# Binding a nucleoid-associated protein with a two-helix minibinder

The binding site on this nucleoid-associated protein from Streptosporangiaceae poses a problem of mixed chemistry. Its helices carry nonpolar side chains among charged ones, while a loop exposes polar backbone. A binder has to cover the greasy surface without leaving buried polar groups unpaired.

Target sequence: MFDSTNFELEDLERFSRDAEQEIRRLAGIEGELREIHGTGTGADGLISVTANGSGQVEKIDLNPRVMRLDSHVLAAELMKAIDAARADGERKTNELLSGAGISADTPNLDELQERMTVTYEAFARSMDGLSRRLDRD

Starting binder, 74 residues: NSKSTLQKIRLNLIYQIGETKLQVIQEFMKLAKKVMKKLKGDKKKAKKYIDIILEKAKEALDELDKIIEEVKSN

A model of the two together, with the target as the first chain:
């Protein structure tokens, strides 16, 4: 029916596959983020704390020997273990994202998001205008 | 710490841009198919429409790629 150009459907299929591949890569990184857990210890290892990637404490393991500690010492050692678990999770998160090429440096992210929105809206308006013109033909 | 939060925000923006690129491609495909069906007997006019929508799609995709590179390199 119509002669192919160098940029017809095959070119757009390649662009689609490349975009889908990048989206799958980013989804894999999100999956790895969900699996990050930080661990911390206190009281010479008698206290063990696990925190998730959001910093929420999920598990506290206490060796029965911790009950030999004064209650103020026990509380302080527990808080130290919690802080350590959260820091470990944050360190692992930073390492994962840095290894994936995602920088902590953030100039003007709101401006970049606005450019994306404006770009799509301008494209969508053009397509809508052409579709309406086509309907009149 | 705030560094990992900023990195997570960047990851989300890159993901949103990827989704937007797919939307551009999908809208191009939809309109190109409509052109081919409606102008089946008018190759010259159909080619004119296809060339215009392809140009607009490439312009949008090129700009979205520039934004991705700015997000990654910053």
């Amino acid at each position: 029916m119509f002669d192919s150009t160098n940029f017809e459907l095959e070119d757009l299929e390649r662009f689609s596959r490349d975009a889908e591949q990048e989206i799958r890569r980013l989804a894999g990184i999100e999956g790895e983020l969900r699996e990050i857990h930080g661990t911390g210890t206190g009281a010479d290892g008698l206290i063990s704390v696990t925190a998730n990637g959001s910093g929420q404490v999920e598990k506290i393991d206490l060796n029965p020997r911790v009950m030999r500690l004064d209650s103020h010492v026990l509380a302080a050692e527990l808080m130290k273990a919690i802080d350590a678990a959260r820091a470990d999770g944050e360190r692992k998160t930073n390492e994962l994202l840095s290894g994936a090429g995602i920088s902590a440096d953030t100039p003007n992210l709101d401006e970049l998001q606005e450019r994306m929105t404006v770009t799509y809206e301008a494209f969508a308006r053009s397509m809508d205008g052409l579709s309406r013109r086509l309907d009149r033909d | 710490n705030s560094k990992s939060t900023l990195q997570k925000i960047r990851l989300n923006l890159i993901y949103q841009i990827g989704e937007t690129k797919l939307q551009v491609i999908q809208e191009f495909m939809k309109l190109a198919k409509k052109v081919m069906k409606k102008l089946k007997g008018d190759k010259k006019k159909a080619k004119k429409y296809i060339d215009i929508i392809l140009e607009k799609a490439k312009e949008a995709l090129d700009e979205l790629d520039k934004i991705i590179e700015e997000v990654k390199s910053n």

All structures here are computed, and each effect comes from comparing modelled interfaces, with nothing measured. Each step makes one mutation in the template, the best binder so far, which stays the same unless a replacement is stated.

## I17->A

I17->A leaves predicted binding about the same. In helix 1, isoleucine rests against target M116, which alanine hardly reaches, so this contact appears dispensable.

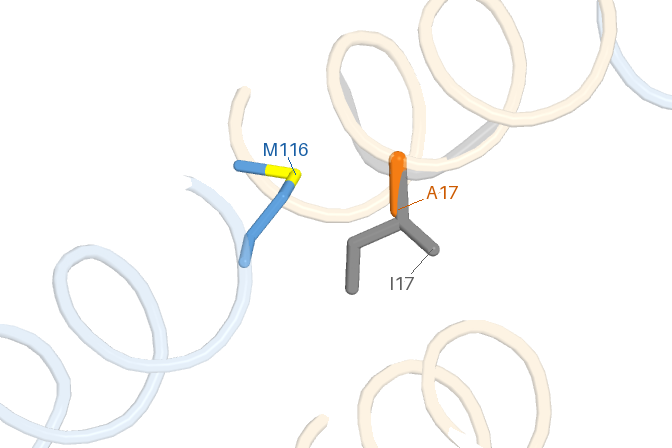
I17->A beside target M116, with the old side chain gray, the new one orange and target residues blue. Only one of the repeated predictions is pictured each time, with dashes for its possible hydrogen bonds; the text goes by what most predictions agree on, which may be fewer bonds.

## K40->W

K40->W makes no appreciable predicted difference. The loop lysine only grazes target M1, and tryptophan finds no lasting partner for its large ring.

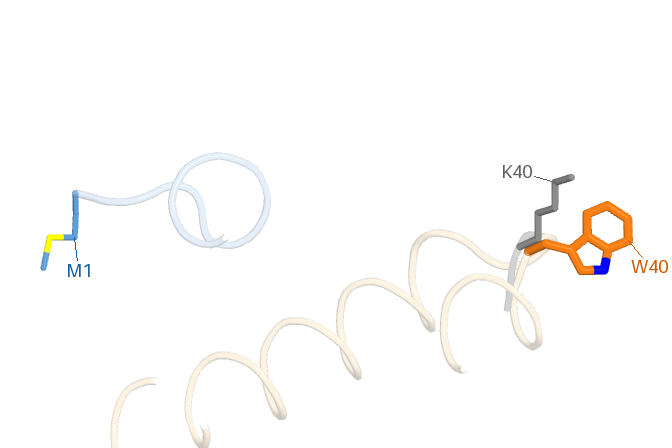
K40->W near target M1.

## N1->M

N1->M is predicted to bind about as well as the template. The terminal asparagine brushes target E90 and methionine makes no stable contact, so little seems at stake.

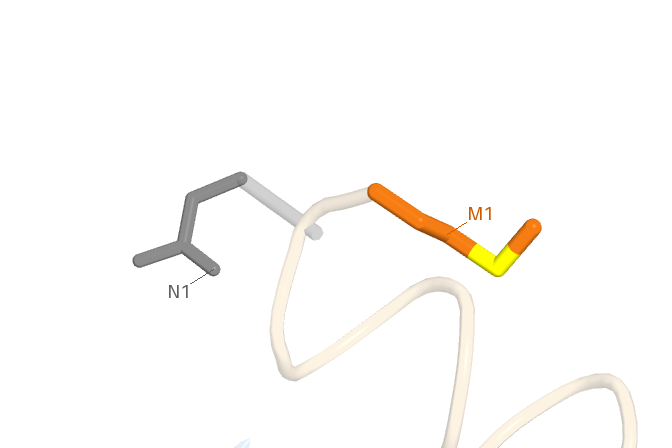
N1->M, with the old binder laid onto the new pose and no target residue near enough to draw.

## K38->R

With K38->R, predicted binding holds level. Late in helix 1, arginine gives up lysine's hydrogen bonds to the target backbone but keeps the contact with target L134 and the salt bridge to D135. Either cation seems to serve.

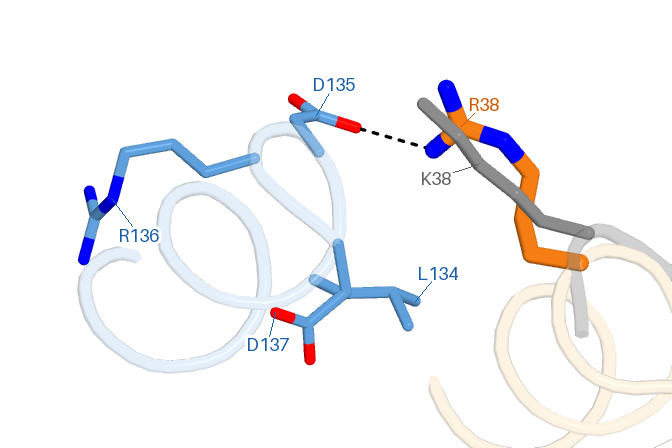
K38->R with target L134, D135, R136 and D137.

## I9->F

I9->F brings neither a predicted gain nor a loss. Both side chains lie against target L109 from helix 1, and the ring reaches nothing new.

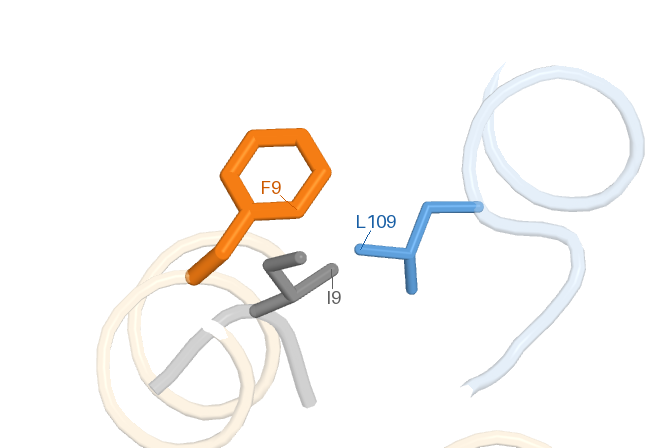
I9->F beside target L109.

## T20->S

T20->S is essentially neutral in the prediction. Removing threonine's methyl group loosens helix 1's contact with target M116 and Y120, apparently at little cost.

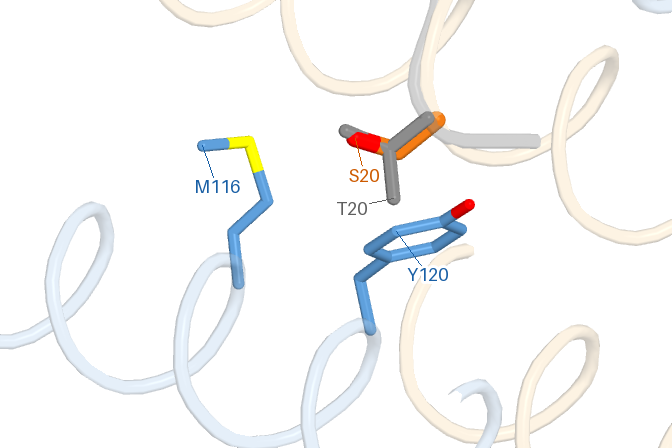
T20->S with target M116 and Y120.

## V24->L

V24->L gives a comparable predicted binder. Both helix 1 side chains meet target Y120 and F123, suggesting that these rings accept either aliphatic shape.

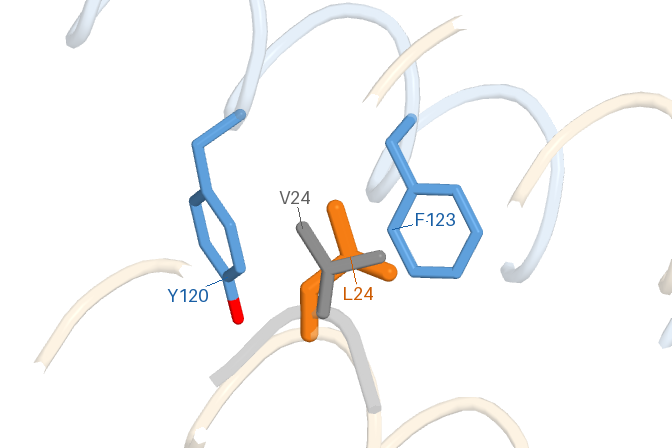
V24->L with target Y120 and F123.

## K43->G

K43->G is a predicted loss. Lysine in helix 2 leans on target M1, and glycine loses that contact. Glycine also favors helices poorly, so local flexibility may contribute.

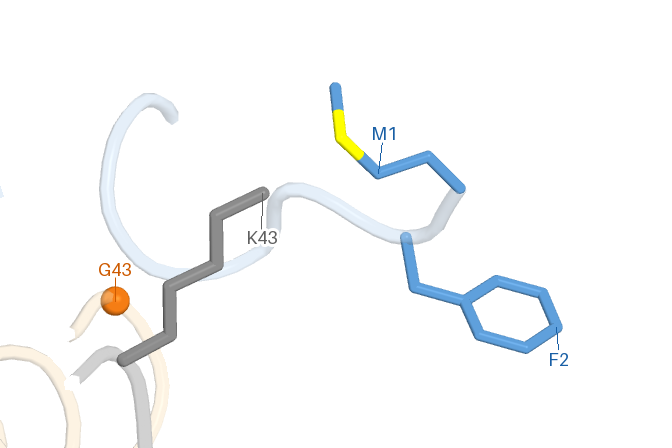
K43->G near target M1 and F2.

## R10->Y

R10->Y leaves predicted binding roughly unchanged. From helix 1, arginine hydrogen-bonds to the target loop's backbone at S103 and D105. Tyrosine bonds to the backbone of target T106 instead, plausibly an even trade.

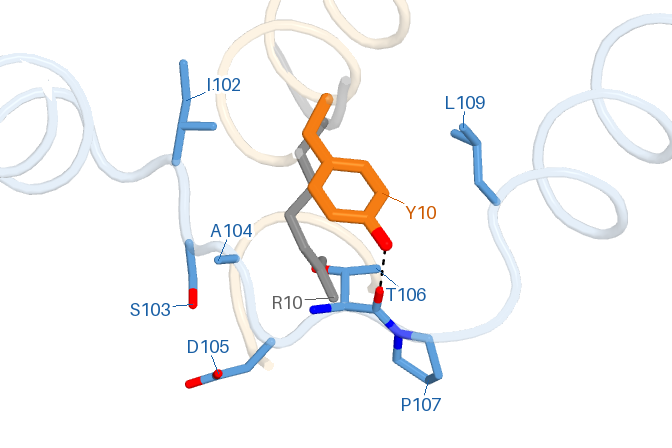
R10->Y along target I102 to P107 and L109.

## L11->F

L11->F is a large predicted gain and becomes the template. Leucine in helix 1 touches target L26 and I102. Phenylalanine keeps both and also reaches I29, E30, L33 and L97. Its broad ring probably fills a mostly nonpolar pocket between target helices that leucine only partly occupies. Nearby, binder Q7 adds a hydrogen bond to target N94.

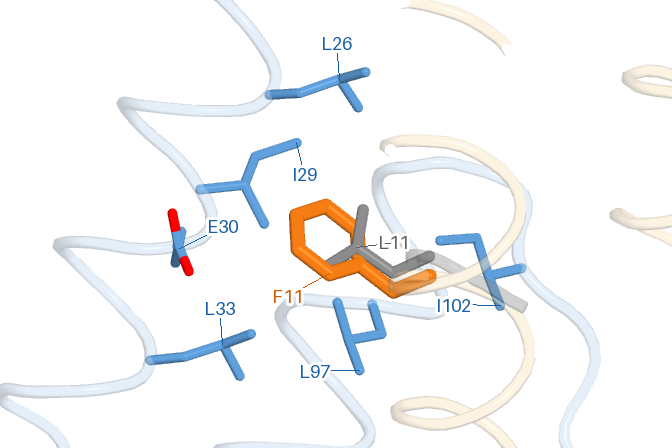
L11->F among target L26, I29, E30, L33, L97 and I102.

## F11->M

F11->M is a poorer predicted binder. Methionine retains most of the ring's partners but loses target L97. A slender, flexible chain probably fills the pocket less completely than a rigid ring.

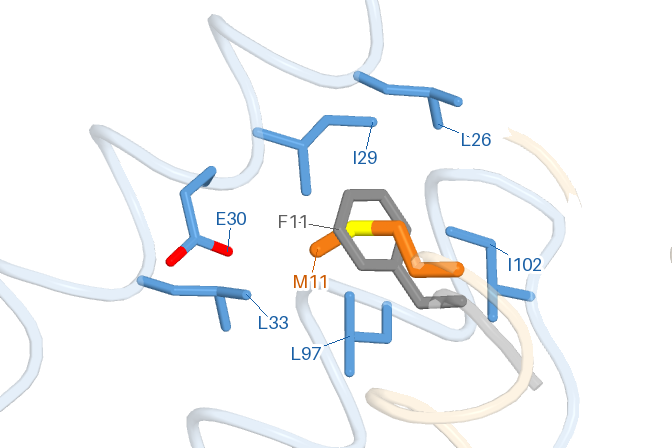
F11->M among target L26, I29, E30, L33, L97 and I102.

## N74->W

N74->W is predicted to bind far worse. The template's terminal asparagine touches target L112, and tryptophan extends to P107 and L109 as well. Meanwhile, binder L6 and R10 lose target P107, and binder L13 loses target L109. The indole may be competing with helix 1 for the same surface.

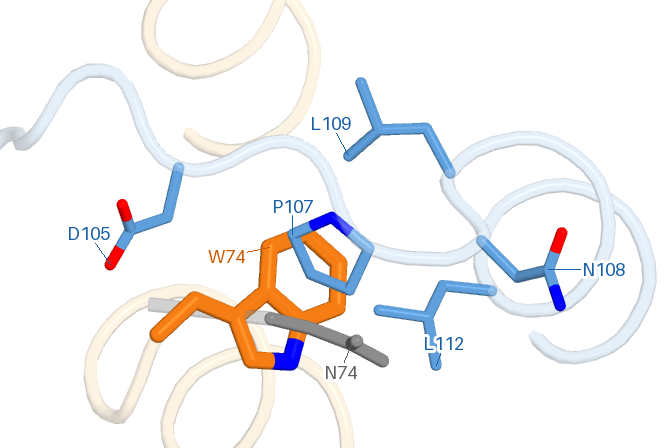
N74->W with target P107, L109 and L112.

## Q7->Y

Q7->Y brings a predicted loss. Glutamine in helix 1 hydrogen-bonds to target N94, S98 and the backbone of I102. Tyrosine covers much the same surface but makes none of these bonds, suggesting that the site prefers an amide, which can both donate and accept.

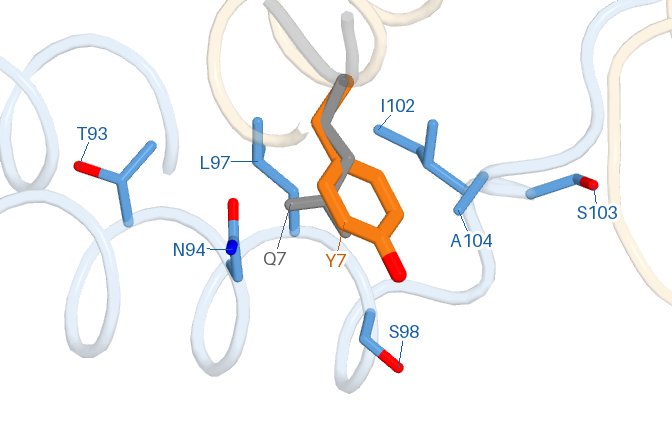
Q7->Y with target N94, L97, S98 and I102 to A104.

## L13->P

L13->P is a large predicted loss. Leucine lies against target L109 and Q113, whereas proline meets T106. The binder shifts, and its K3, S4 and L6 lose contacts. Proline lacks a backbone NH and probably distorts helix 1.

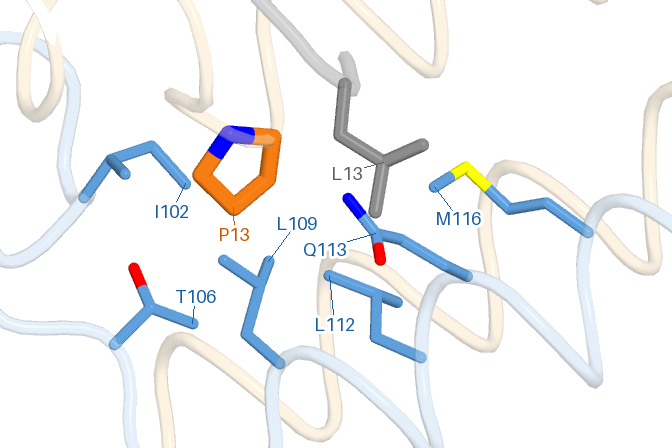
L13->P with target T106, L109, Q113 and their neighbors.

## L39->K

L39->K has little effect on predicted binding. At the end of helix 1, lysine preserves leucine's contact with target L134 and also touches D137. Its methylene groups may stand in for leucine.

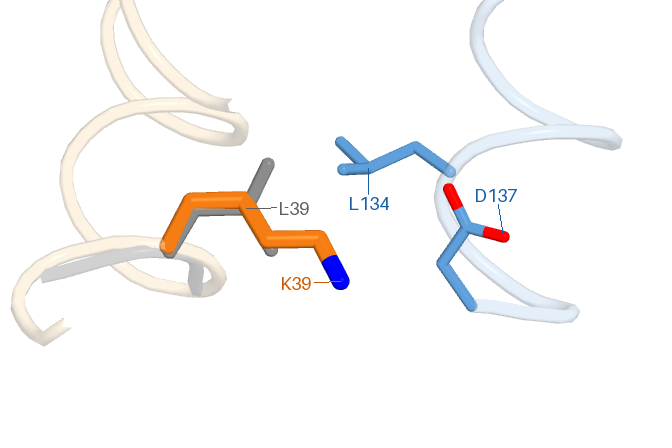
L39->K with target L134 and D137.

## F11->V

F11->V makes a far poorer predicted binder. Valine keeps target E30 and L33 but loses L26, I29, L97 and I102, and contacts rearrange at the start of helix 1. It appears too short to span the pocket.

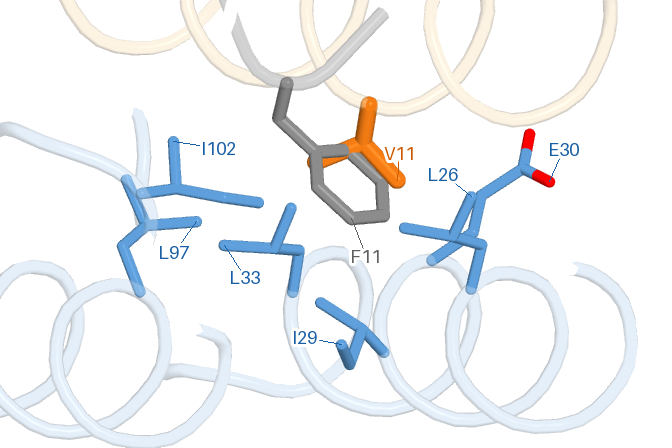
F11->V among target L26, I29, E30, L33, L97 and I102.

## K56->A

After K56->A, predicted binding is much as before. Lysine in helix 2 runs along target S126 and M127, while alanine touches F123. The long side chain seems optional.

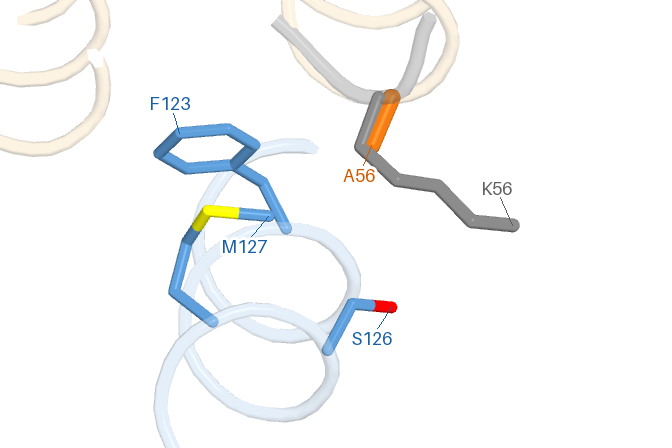
K56->A with target F123, S126 and M127.

## F28->A

F28->A is predicted to bind better and becomes the template, with F11 retained. Both side chains touch target L12 from helix 1, so that contact does not explain the result. Binder E27 gains a hydrogen bond and packing with target Y120, and binder L22 meets target A19. Removing bulk may let the helix settle more favorably.

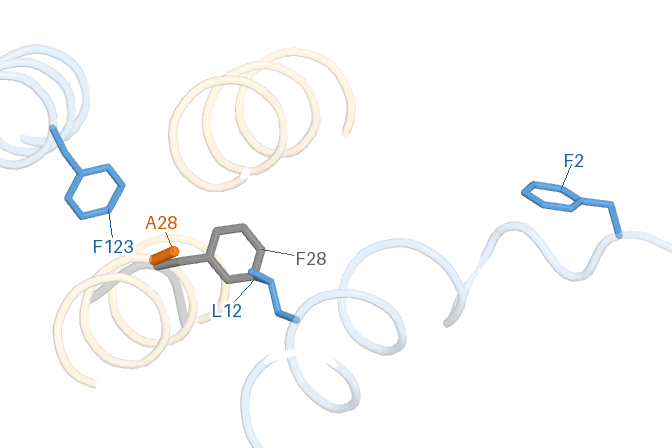
F28->A with target F2, L12 and F123.

## D51->E

D51->E produces no clear predicted change. Aspartate in helix 2 sits near target E8, another negative charge, while glutamate has no persistent target contact. Any repulsion relieved is presumably minor.

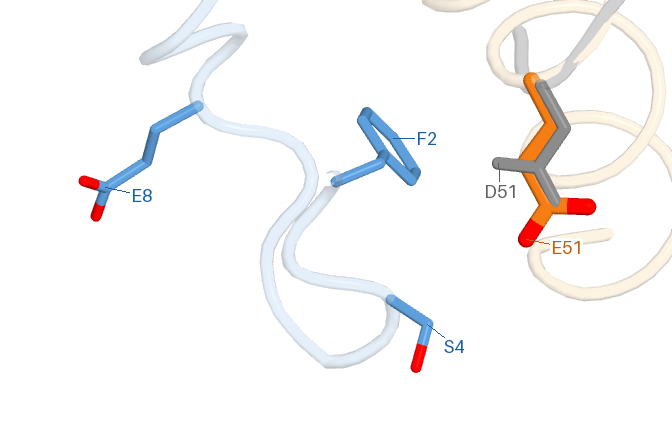
D51->E near target F2, S4 and E8.

## L11->F with F28->A

The best design overall carries L11->F and F28->A. It is a far better predicted binder than the start, and its interface is modelled with confidence.

Final sequence: NSKSTLQKIRFNLIYQIGETKLQVIQEAMKLAKKVMKKLKGDKKKAKKYIDIILEKAKEALDELDKIIEEVKSN

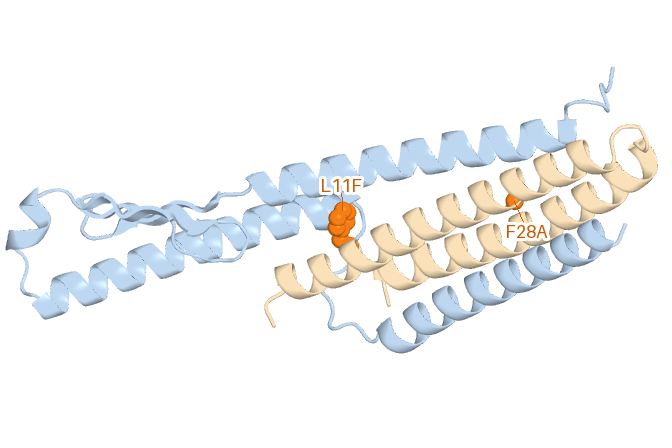
The final complex, with the target pale blue, the binder pale orange and side chains that differ from the start as orange spheres.

## What this target wants from a binder

The predictions favor a firm hold early in helix 1. Binder position 11 does best with phenylalanine, which spans the pocket around target L26, L33, L97 and I102. Position 7 favors glutamine, hydrogen-bonded to target N94, S98 and the I102 backbone, and position 13 suits a helix-forming residue such as leucine. Farther along, position 28 favors a small alanine over phenylalanine.

The rest of the modelled interface combines nonpolar contacts along target M116, Y120, F123 and L134 with salt bridges, including those from binder E63 and E70 to target R115, which no step tests. Binder positions 9, 10, 17, 20, 24, 38, 39 and 56 each tolerate the one substitution tried.

The predictions argue against aliphatic side chains or methionine in place of binder F11, tyrosine at 7, proline at 13, glycine at 43 and tryptophan at 74. Added bulk appears to help where it fills a pocket, and to do nothing or cause harm at the other positions tried.